Student: The target is a LytTR family transcriptional regulator from Bacteroides, possibly just one domain of it, with this sequence: MEIFRELQSNSDGIMVIRYSYMQMIRFEDIVCVYTDRPYLVIVTKEKVKSHLLQFSIKQMIDILPGNFCICNQSTIVNVDYLTVWQKRKEEYWIRLITDHEFKVSRRCRNTLKGKWRFVYKLPEVEWVVTE

The starting design is a 94-residue minibinder: EFIKFGEYKLKDKVLKVLAQEDKDKFSLPIFIPENEEAAKKFKIDNEDDFVIIRLTVKNDDKDKNQKQTVKFDGYEFSLEKKGDEVEFSIKELQ

Backbone model:
């Protein structure tokens, strides 16, 4: 398990740094970020996990581009990689291309759905189809 | 951007499928009704009545072959880009 203590970012991604080793993680490769105390875990579409020590979800969301969204207190998701949206009783759940599943908090529900829904936006006029 | 609407009948469900194309990507949102009332509707007027699956492939000259797959409820849904062609398929899992 590689543990990184510093990061730097540019327009294309995050450079995670440990001792004399550094690794570039491109934003387009990031699927989700979640907490696993004491770490913040970055997961790529290749299912590679990078562990950051002493970083928070709030710090990370400020770095990430606009296609990323907080879905609960411990999780950020890239809406481009969100594959399933499902209501389970009173709760909403999402799945990503890595098969990770996360509960969508009530507070985050409308913002996340709005960002994801943009891709398949239901046209009010074009959906009125007579047989 | 153009949106197409269609229904697919499977063994025990009716899927409502859109096709949506942007300059950057082709997306296929699939709506699976959660109840018989939702399955009978011609319109998707309440997204809460559906499980929503989205498959996406990029319009990218660098990657001419792409495939995205989602398994749900005993089925495997796949969207595959082969050069300039995009193919949607559904496979029943054992």
């Amino acid at each position: 398990m590689e543990i990184f203590r510093e990061l730097q970012s540019n327009s294309d991604g995050i450079m995670v740094i440990r001792y004399s080793y550094m690794q570039m993680i491109r934003f387009e490769d990031i699927v989700c970020v979640y907490t696993d105390r004491p770490y913040l875990v970055i997961v790529t579409k290749e299912k590679v996990k990078s562990h950051l020590l002493q970083f928070s979800i709030k710090q990370m969301i400020d770095i990430l581009p606009g296609n990323f969204c907080i879905c609960n207190q411990s999780t950020i998701v890239n809406v481009d990689y969100l594959t399933v949206w499902q209501k389970r009783k009173e709760e909403y759940w999402i799945r990503l291309i890595t098969d990770h599943e996360f509960k969508v908090s009530r507070r985050c529900r409308n913002t996340l759905k709005g960002k994801w829904r943009f891709v398949y936006k239901l046209p009010e006029v074009e959906w009125v189809v007579t047989e | 951007e153009f949106i197409k609407f269609g229904e697919y009948k499977l063994k025990d469900k009716v899927l409502k499928v859109l096709a949506q194309e942007d300059k950057d990507k082709f997306s296929l949102p699939i709506f699976i009704p959660e109840n018989e009332e939702a399955a009978k509707k011609f319109k998707i007027d309440n997204e809460d009545d559906f499980v929503i699956i989205r498959l996406t492939v990029k319009n990218d000259d660098k990657d001419k072959n792409q495939k995205q797959t989602v398994k749900f409820d005993g089925y495997e849904f796949s969207l595959e880009k082969k050069g300039d062609e995009v193919e949607f398929s559904i496979k029943e899992l054992q």

Where does it sit on the target?

Tutor: Every structure and outcome here comes from comparing computed models, and none is measured. The binder's fourth strand pairs with a target strand, I52 and R54 making backbone hydrogen bonds to target W85 and T83. Their side chains lie against target W116. Binder E47 and D48 form salt bridges with target R117 and K87, while binder Q20, P29 and F31 gather around target Y120.

Student: What does E34Q do?

Tutor: Predicted affinity rises, and this becomes the best design so far. The glutamate, in a binder loop, only grazes target Q86. Glutamine hydrogen bonds to Q86 and to the backbone of target K87, and the pose shifts. An amide can donate hydrogen bonds as well as accept them, which may suit this spot better than a carboxylate.

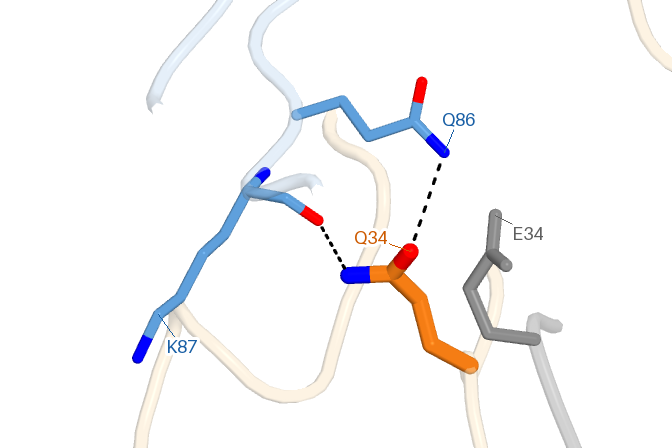
E34Q beside target Q86 and K87, with the old side chain gray, the new one orange and target residues blue. The close-ups each come from a single predicted structure, whose polar contacts are dashed; the description keeps to bonds found in a majority of the models.

Student: What about adding Q20V and P29D?

Tutor: The design ranks better, and both are carried forward. Binder Q20 and P29, on the second and third strands, lie against target F118 in the previous design. The pose now shifts, with V20 and D29 both touching target Y120 and D29 hydrogen bonding to it. Tyrosine offers both a nonpolar ring and a polar hydroxyl, so the pair makes chemical sense, though neither substitution can be credited alone.

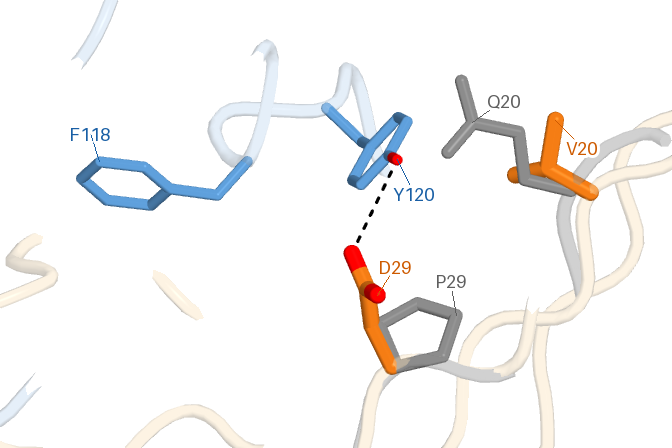
Q20V and P29D near target F118 and Y120, with the old binder laid onto the new pose.

Student: And D61K?

Tutor: Predicted affinity is about the same, so D61 stays. This binder loop position makes no lasting contact with the target with either charge. Elsewhere, binder L18 loses touch with target Y120, at no evident cost.

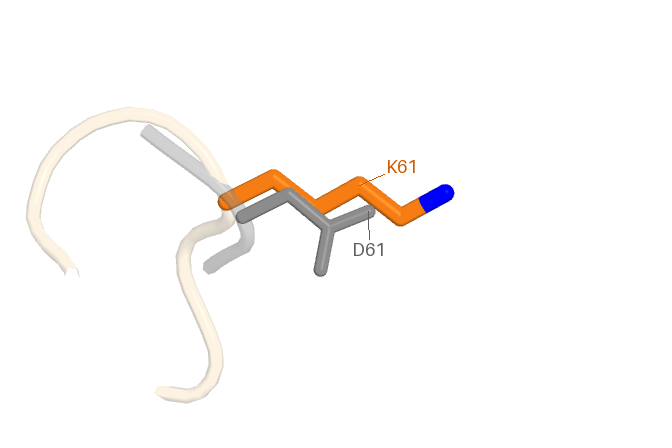
D61K, with no target residue close enough to draw.

Student: How do D29Y, I44V and N59K fare together?

Tutor: They rank level with the best design so far and are not kept. Binder Y29 trades the contacts with target Y120 for packing against F118 and a hydrogen bond to the R117 backbone. In the binder's loops, the shorter V44 leaves target L122 and just brushes Y120, while position 59 stays out of the interface. Gains and losses may cancel.

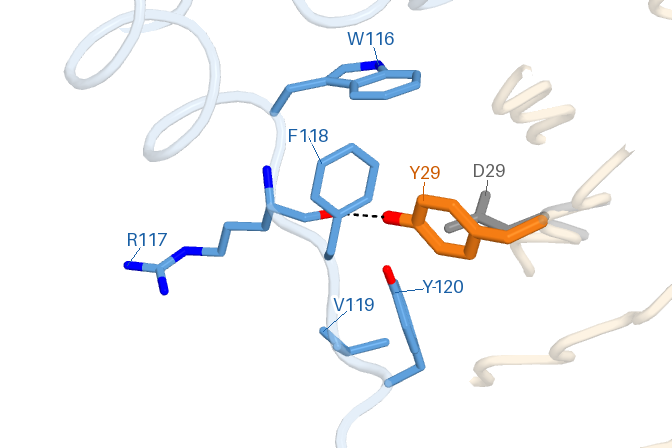
D29Y beside the target stretch from W116 to Y120.

Student: What happens with V14I?

Tutor: The ranking is essentially unchanged, and the substitution is set aside. Neither side chain at this second-strand position has a steady target contact, so the extra carbon presumably has nothing there to press against.

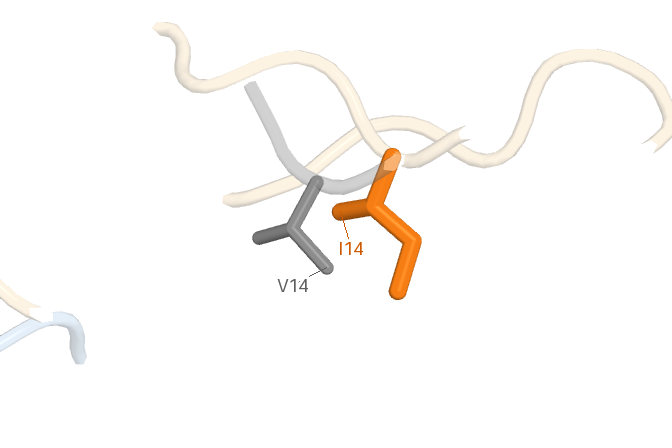
V14I, with no target residue near enough to show.

Student: And F2K with E87T?

Tutor: Predicted affinity holds steady, and neither is adopted. These positions, on the binder's first and seventh strands, have no consistent target contact before or after, although the pose shifts.

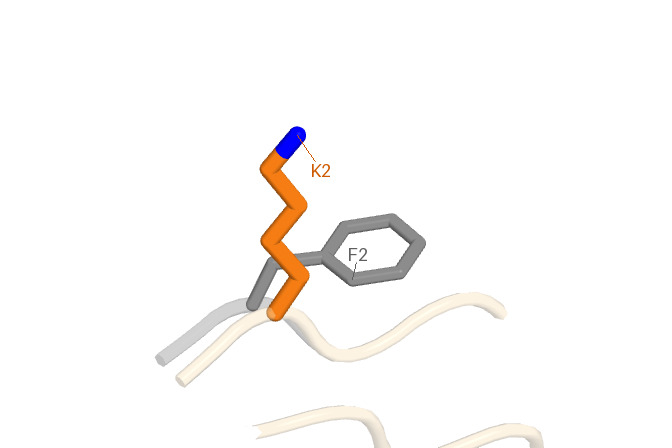
F2K, with no target residue within drawing range.

Student: What does D48L do?

Tutor: That design is predicted to bind more weakly, so D48 stays. The loop aspartate forms a salt bridge with target K87 and a hydrogen bond to Y92, and rests against both. Leucine can make neither polar interaction and keeps only the packing with Y92. Binder Q34 also loses its hydrogen bonds to target Q86 and K87, which suggests that D48 helps hold this whole patch in place.

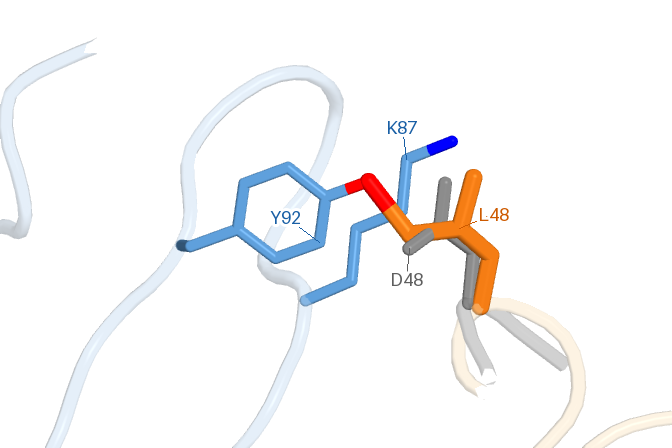
D48L beside target K87 and Y92.

Student: What about Q34R, K43R and I53K?

Tutor: Predicted affinity falls sharply, and all three are dropped. The binder takes a different pose. Its R34 loses the bonds to target Q86 and K87, and loop residue 43 switches its salt bridge from target E124 to D80. On the fourth strand, K53 loses the isoleucine's light touch on target T83 and V84. A charge there might disturb the pairing strand, but this design cannot separate the causes.

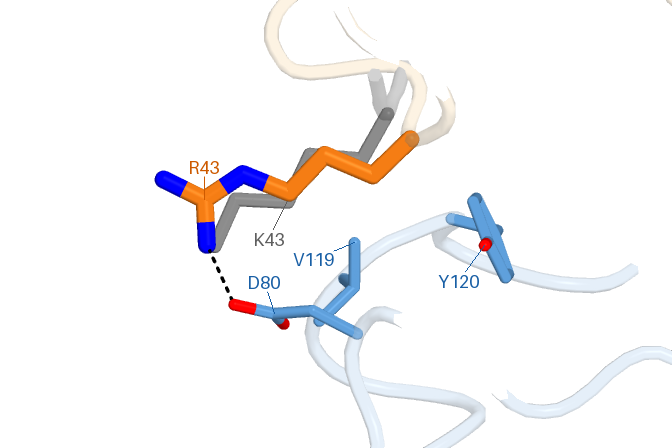
K43R near target D80, V119 and Y120, with the old binder laid onto the new pose.

Student: And E7M, R54M and V70D?

Tutor: The design ranks far worse and is discarded. No reliable pose emerges, so only the old contacts can be described. Binder R54 pairs with target T83, lies against W116, and hydrogen bonds to Y120 and the backbone of W116 and R117. Binder V70, on the fifth strand, rests on target T83, and E7, on the first, skims target W127 to V129. Losing arginine's hydrogen bond donors or putting a charge against T83 could each be costly.

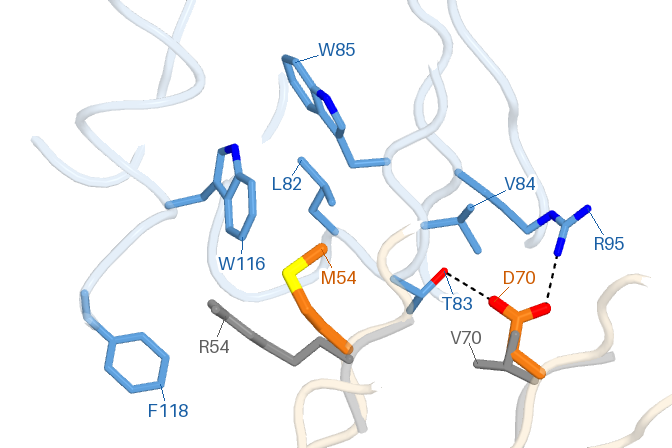
R54M and V70D with target residues including T83, W85, W116 and F118.

Student: How does D29F with Q34K compare?

Tutor: It ranks about the same, and the best design so far stands. Binder F29 gives up target Y120 and finds no stable partner. Binder K34 keeps the hydrogen bond to the target K87 backbone but not the one to Q86. New bonds from binder R54 to the backbone of target V79 and D80 may offset these losses.

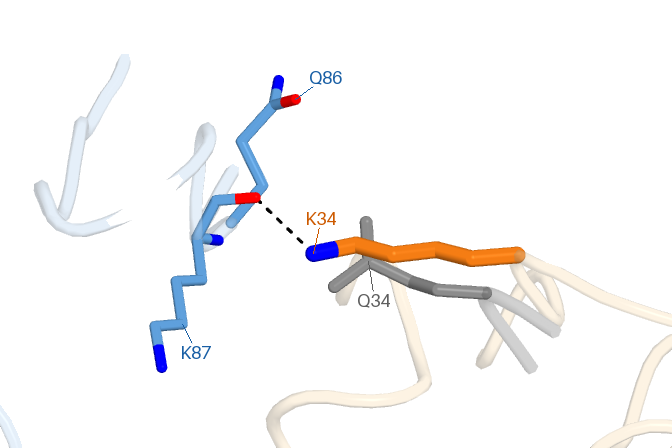
Q34K beside target Q86 and K87.

Student: What about F42Y?

Tutor: Predicted affinity hardly moves, so F42 remains. The loop phenylalanine has no steady contact in this design, and tyrosine only brushes target W127, probably too lightly to matter.

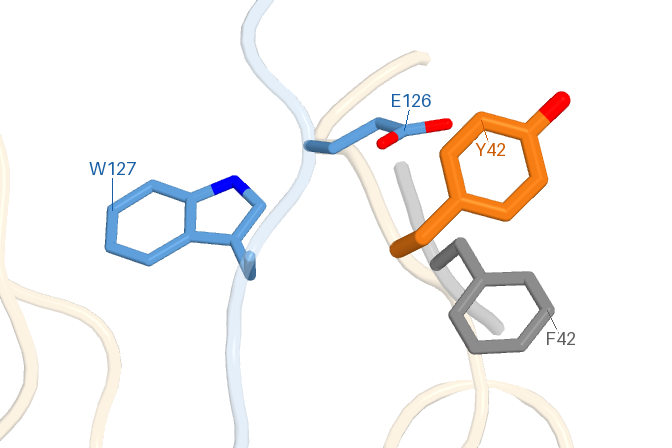
F42Y near target E126 and W127.

Student: What do E1Q, E7L and V14I do together?

Tutor: The design is predicted to bind more tightly and becomes the best so far, with all three kept. Where binder E7 only skims the target's C-terminal strand, L7 makes backbone hydrogen bonds with W127 and V129 and packs against V128. A nonpolar side chain beside that valine plausibly helps the strands pair. Binder positions 1 and 14 stay out of contact, and V14I alone changes little, so E7L is the likeliest cause, though it is not isolated.

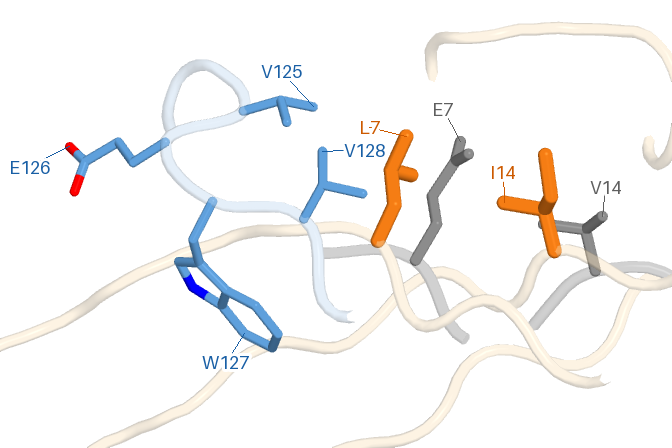
E7L and V14I with the target stretch from V125 to V128.

Student: And Q34R on its own?

Tutor: The calculation disfavors it, so Q34 stays. Arginine keeps the bond to the target K87 backbone and lies against that residue, but the hydrogen bond to target Q86 goes, as does binder F72's packing against Q86. Lysine also loses that hydrogen bond, with no net penalty alongside D29F, so arginine's bulk or the lost F72 contact may be part of the cost.

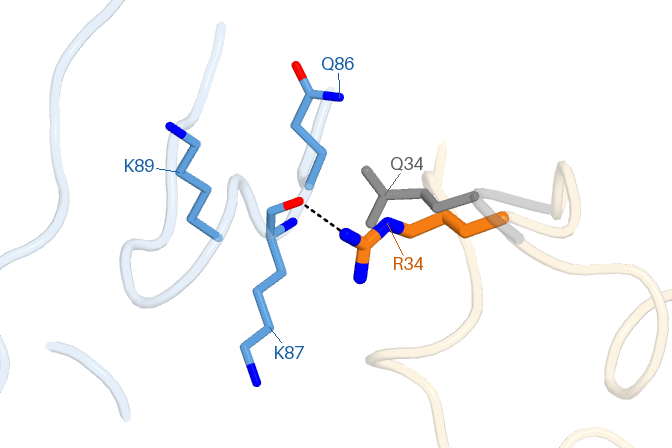
Q34R near target Q86, K87 and K89.

Student: What about D29P with I53A?

Tutor: Predicted affinity is much lower, and neither is kept. The local contacts don't explain it. Binder residue 29, which by now rests on target F118, stays there, and residue 53 still grazes target T83 and V84. Farther away, binder F5 and Y8 lose their packing with target L122 and E131. Proline removes a backbone donor and alanine removes nonpolar bulk, so the binder's sheet may be affected, but that is inference.

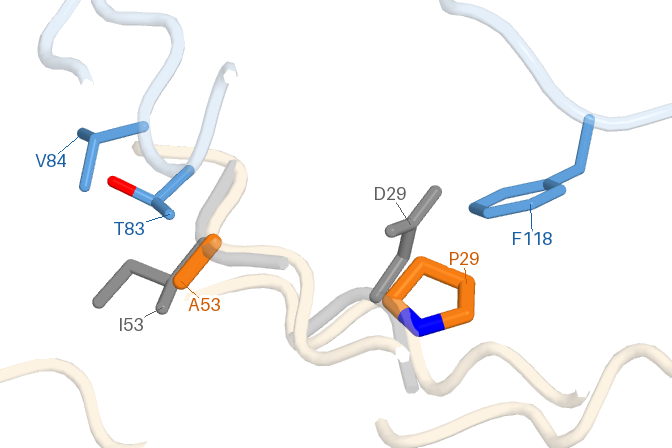
D29P and I53A with target T83, V84 and F118.

Student: And G6F, Q34E and D48W?

Tutor: This design is strongly disfavored and goes no further. On the binder's first strand, F6 loses glycine's faint contact with target V125 and W127. Binder E34 forfeits the hydrogen bonds to target Q86 and K87, undoing the earlier gain. Binder W48 spreads over target W85, Y92 and K113 but lacks the hydrogen bond to Y92. Any of the three may contribute.

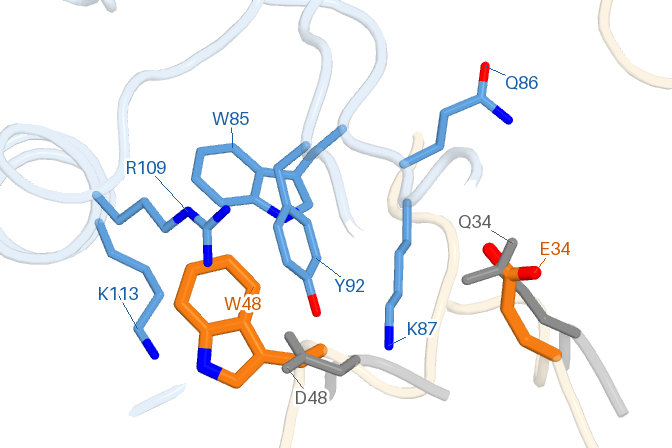
D48W and Q34E with target residues including W85, Q86, K87, Y92 and K113.

Student: How do I3Y, Y8R and R54E fare?

Tutor: Predicted affinity falls, so none is carried forward. On the first strand, binder residue 3 moves from target V119 to P123, and R8 loses the tyrosine's packing with target V129 and E131 and its hydrogen bond to E131. Opposite charges evidently don't guarantee a salt bridge. Binder E54 keeps the pairing with target T83 and still touches and hydrogen bonds to W116, but loses F118 and the bond to the W116 backbone. The blame can't be divided.

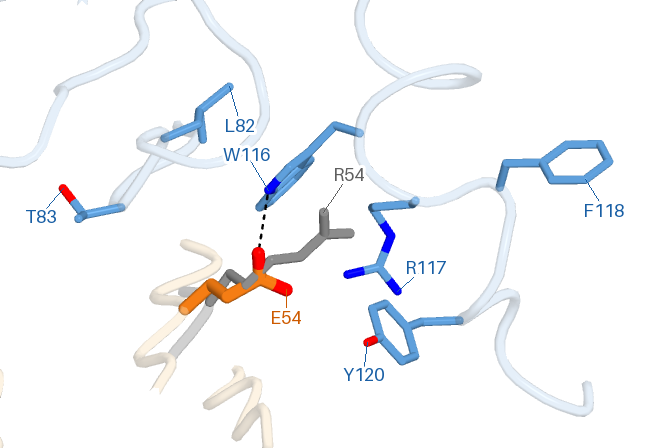
R54E with target residues including T83, W116, R117 and F118.

Student: What about V70S with K71R?

Tutor: The pair ranks worse and is dropped. On the fifth strand, serine replaces valine's packing against target T83 with a hydrogen bond. Binder R71 keeps its backbone bond to target R95 and adds a salt bridge to D99. Polar contacts must compete with water, so these may not repay the lost nonpolar packing, although either substitution could be responsible.

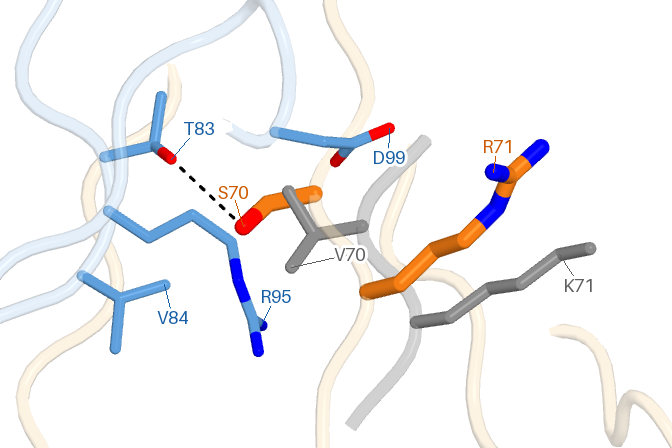
V70S and K71R near target T83, V84, R95 and D99.

Student: And K58W?

Tutor: Predicted affinity is much the same, and K58 stays. This fourth-strand lysine sits near the like charge of target K45. Tryptophan removes that pairing and leans on target D80, so perhaps the repulsion is mild and the new contact worth little.

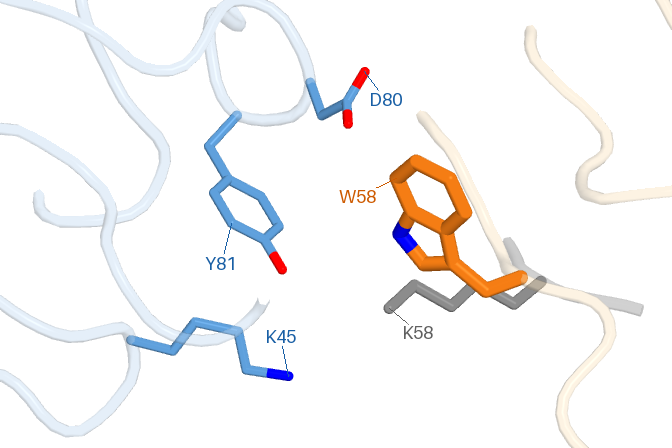
K58W near target K45, D80 and Y81.

Student: What does R54T do?

Tutor: It is predicted to bind far more weakly, so R54 is retained. Threonine preserves the backbone pairing with target T83, but loses the packing against W116 and F118 and the hydrogen bond to the W116 backbone. As a lone substitution, it points to the arginine side chain, whose length and flat, charged tip seem well suited to reaching those aromatic residues.

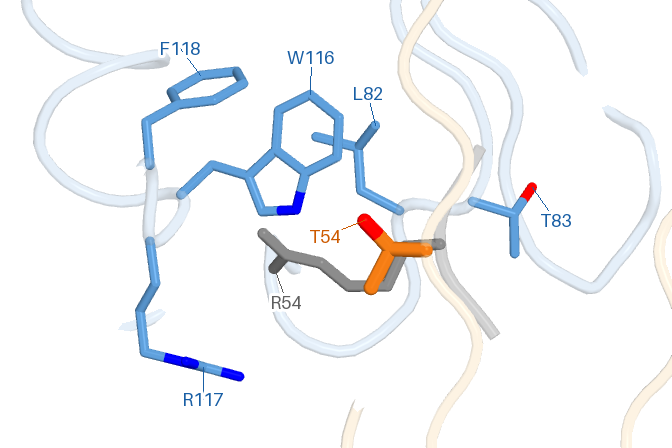
R54T with target L82, T83, W116, R117 and F118.

Student: Which design is best overall?

Tutor: The one carrying E1Q, E7L, V14I, Q20V, P29D and E34Q. It ranks far better than the start, and its interface is predicted with confidence. Its sequence is: QFIKFGLYKLKDKILKVLAVEDKDKFSLDIFIPQNEEAAKKFKIDNEDDFVIIRLTVKNDDKDKNQKQTVKFDGYEFSLEKKGDEVEFSIKELQ

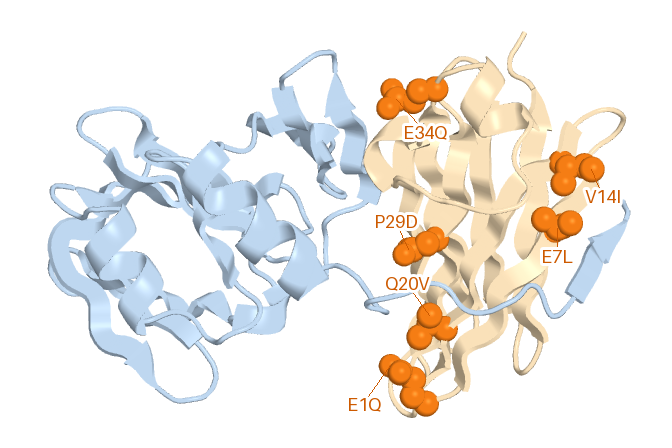
The final complex, with the target pale blue, the binder pale orange and side chains that differ from the start as orange spheres.

Student: So what does this target want from a binder?

Tutor: The predictions favor strand pairing in two places. Binder I52 and R54 pair with target W85 and T83, with the arginine reaching W116 and F118. The binder's first strand runs along target E126 to E131, with a nonpolar L7 against V128 and an aromatic Y8 against V129 and E131. Binder L18, V20 and D29 cover target F118. Around target Q86, K87 and Y92, the calculation prefers compact hydrogen-bonding side chains, namely glutamine at binder position 34 and aspartate at 48.

It disfavors threonine at 54, leucine at 48, and glutamate or arginine at 34. Nonpolar I53 and V70 also look worth keeping, though that evidence comes only from combined substitutions. Changes at outlying positions such as 14 and 61 do little alone, and an added salt bridge is no assurance of higher predicted affinity when existing packing is lost.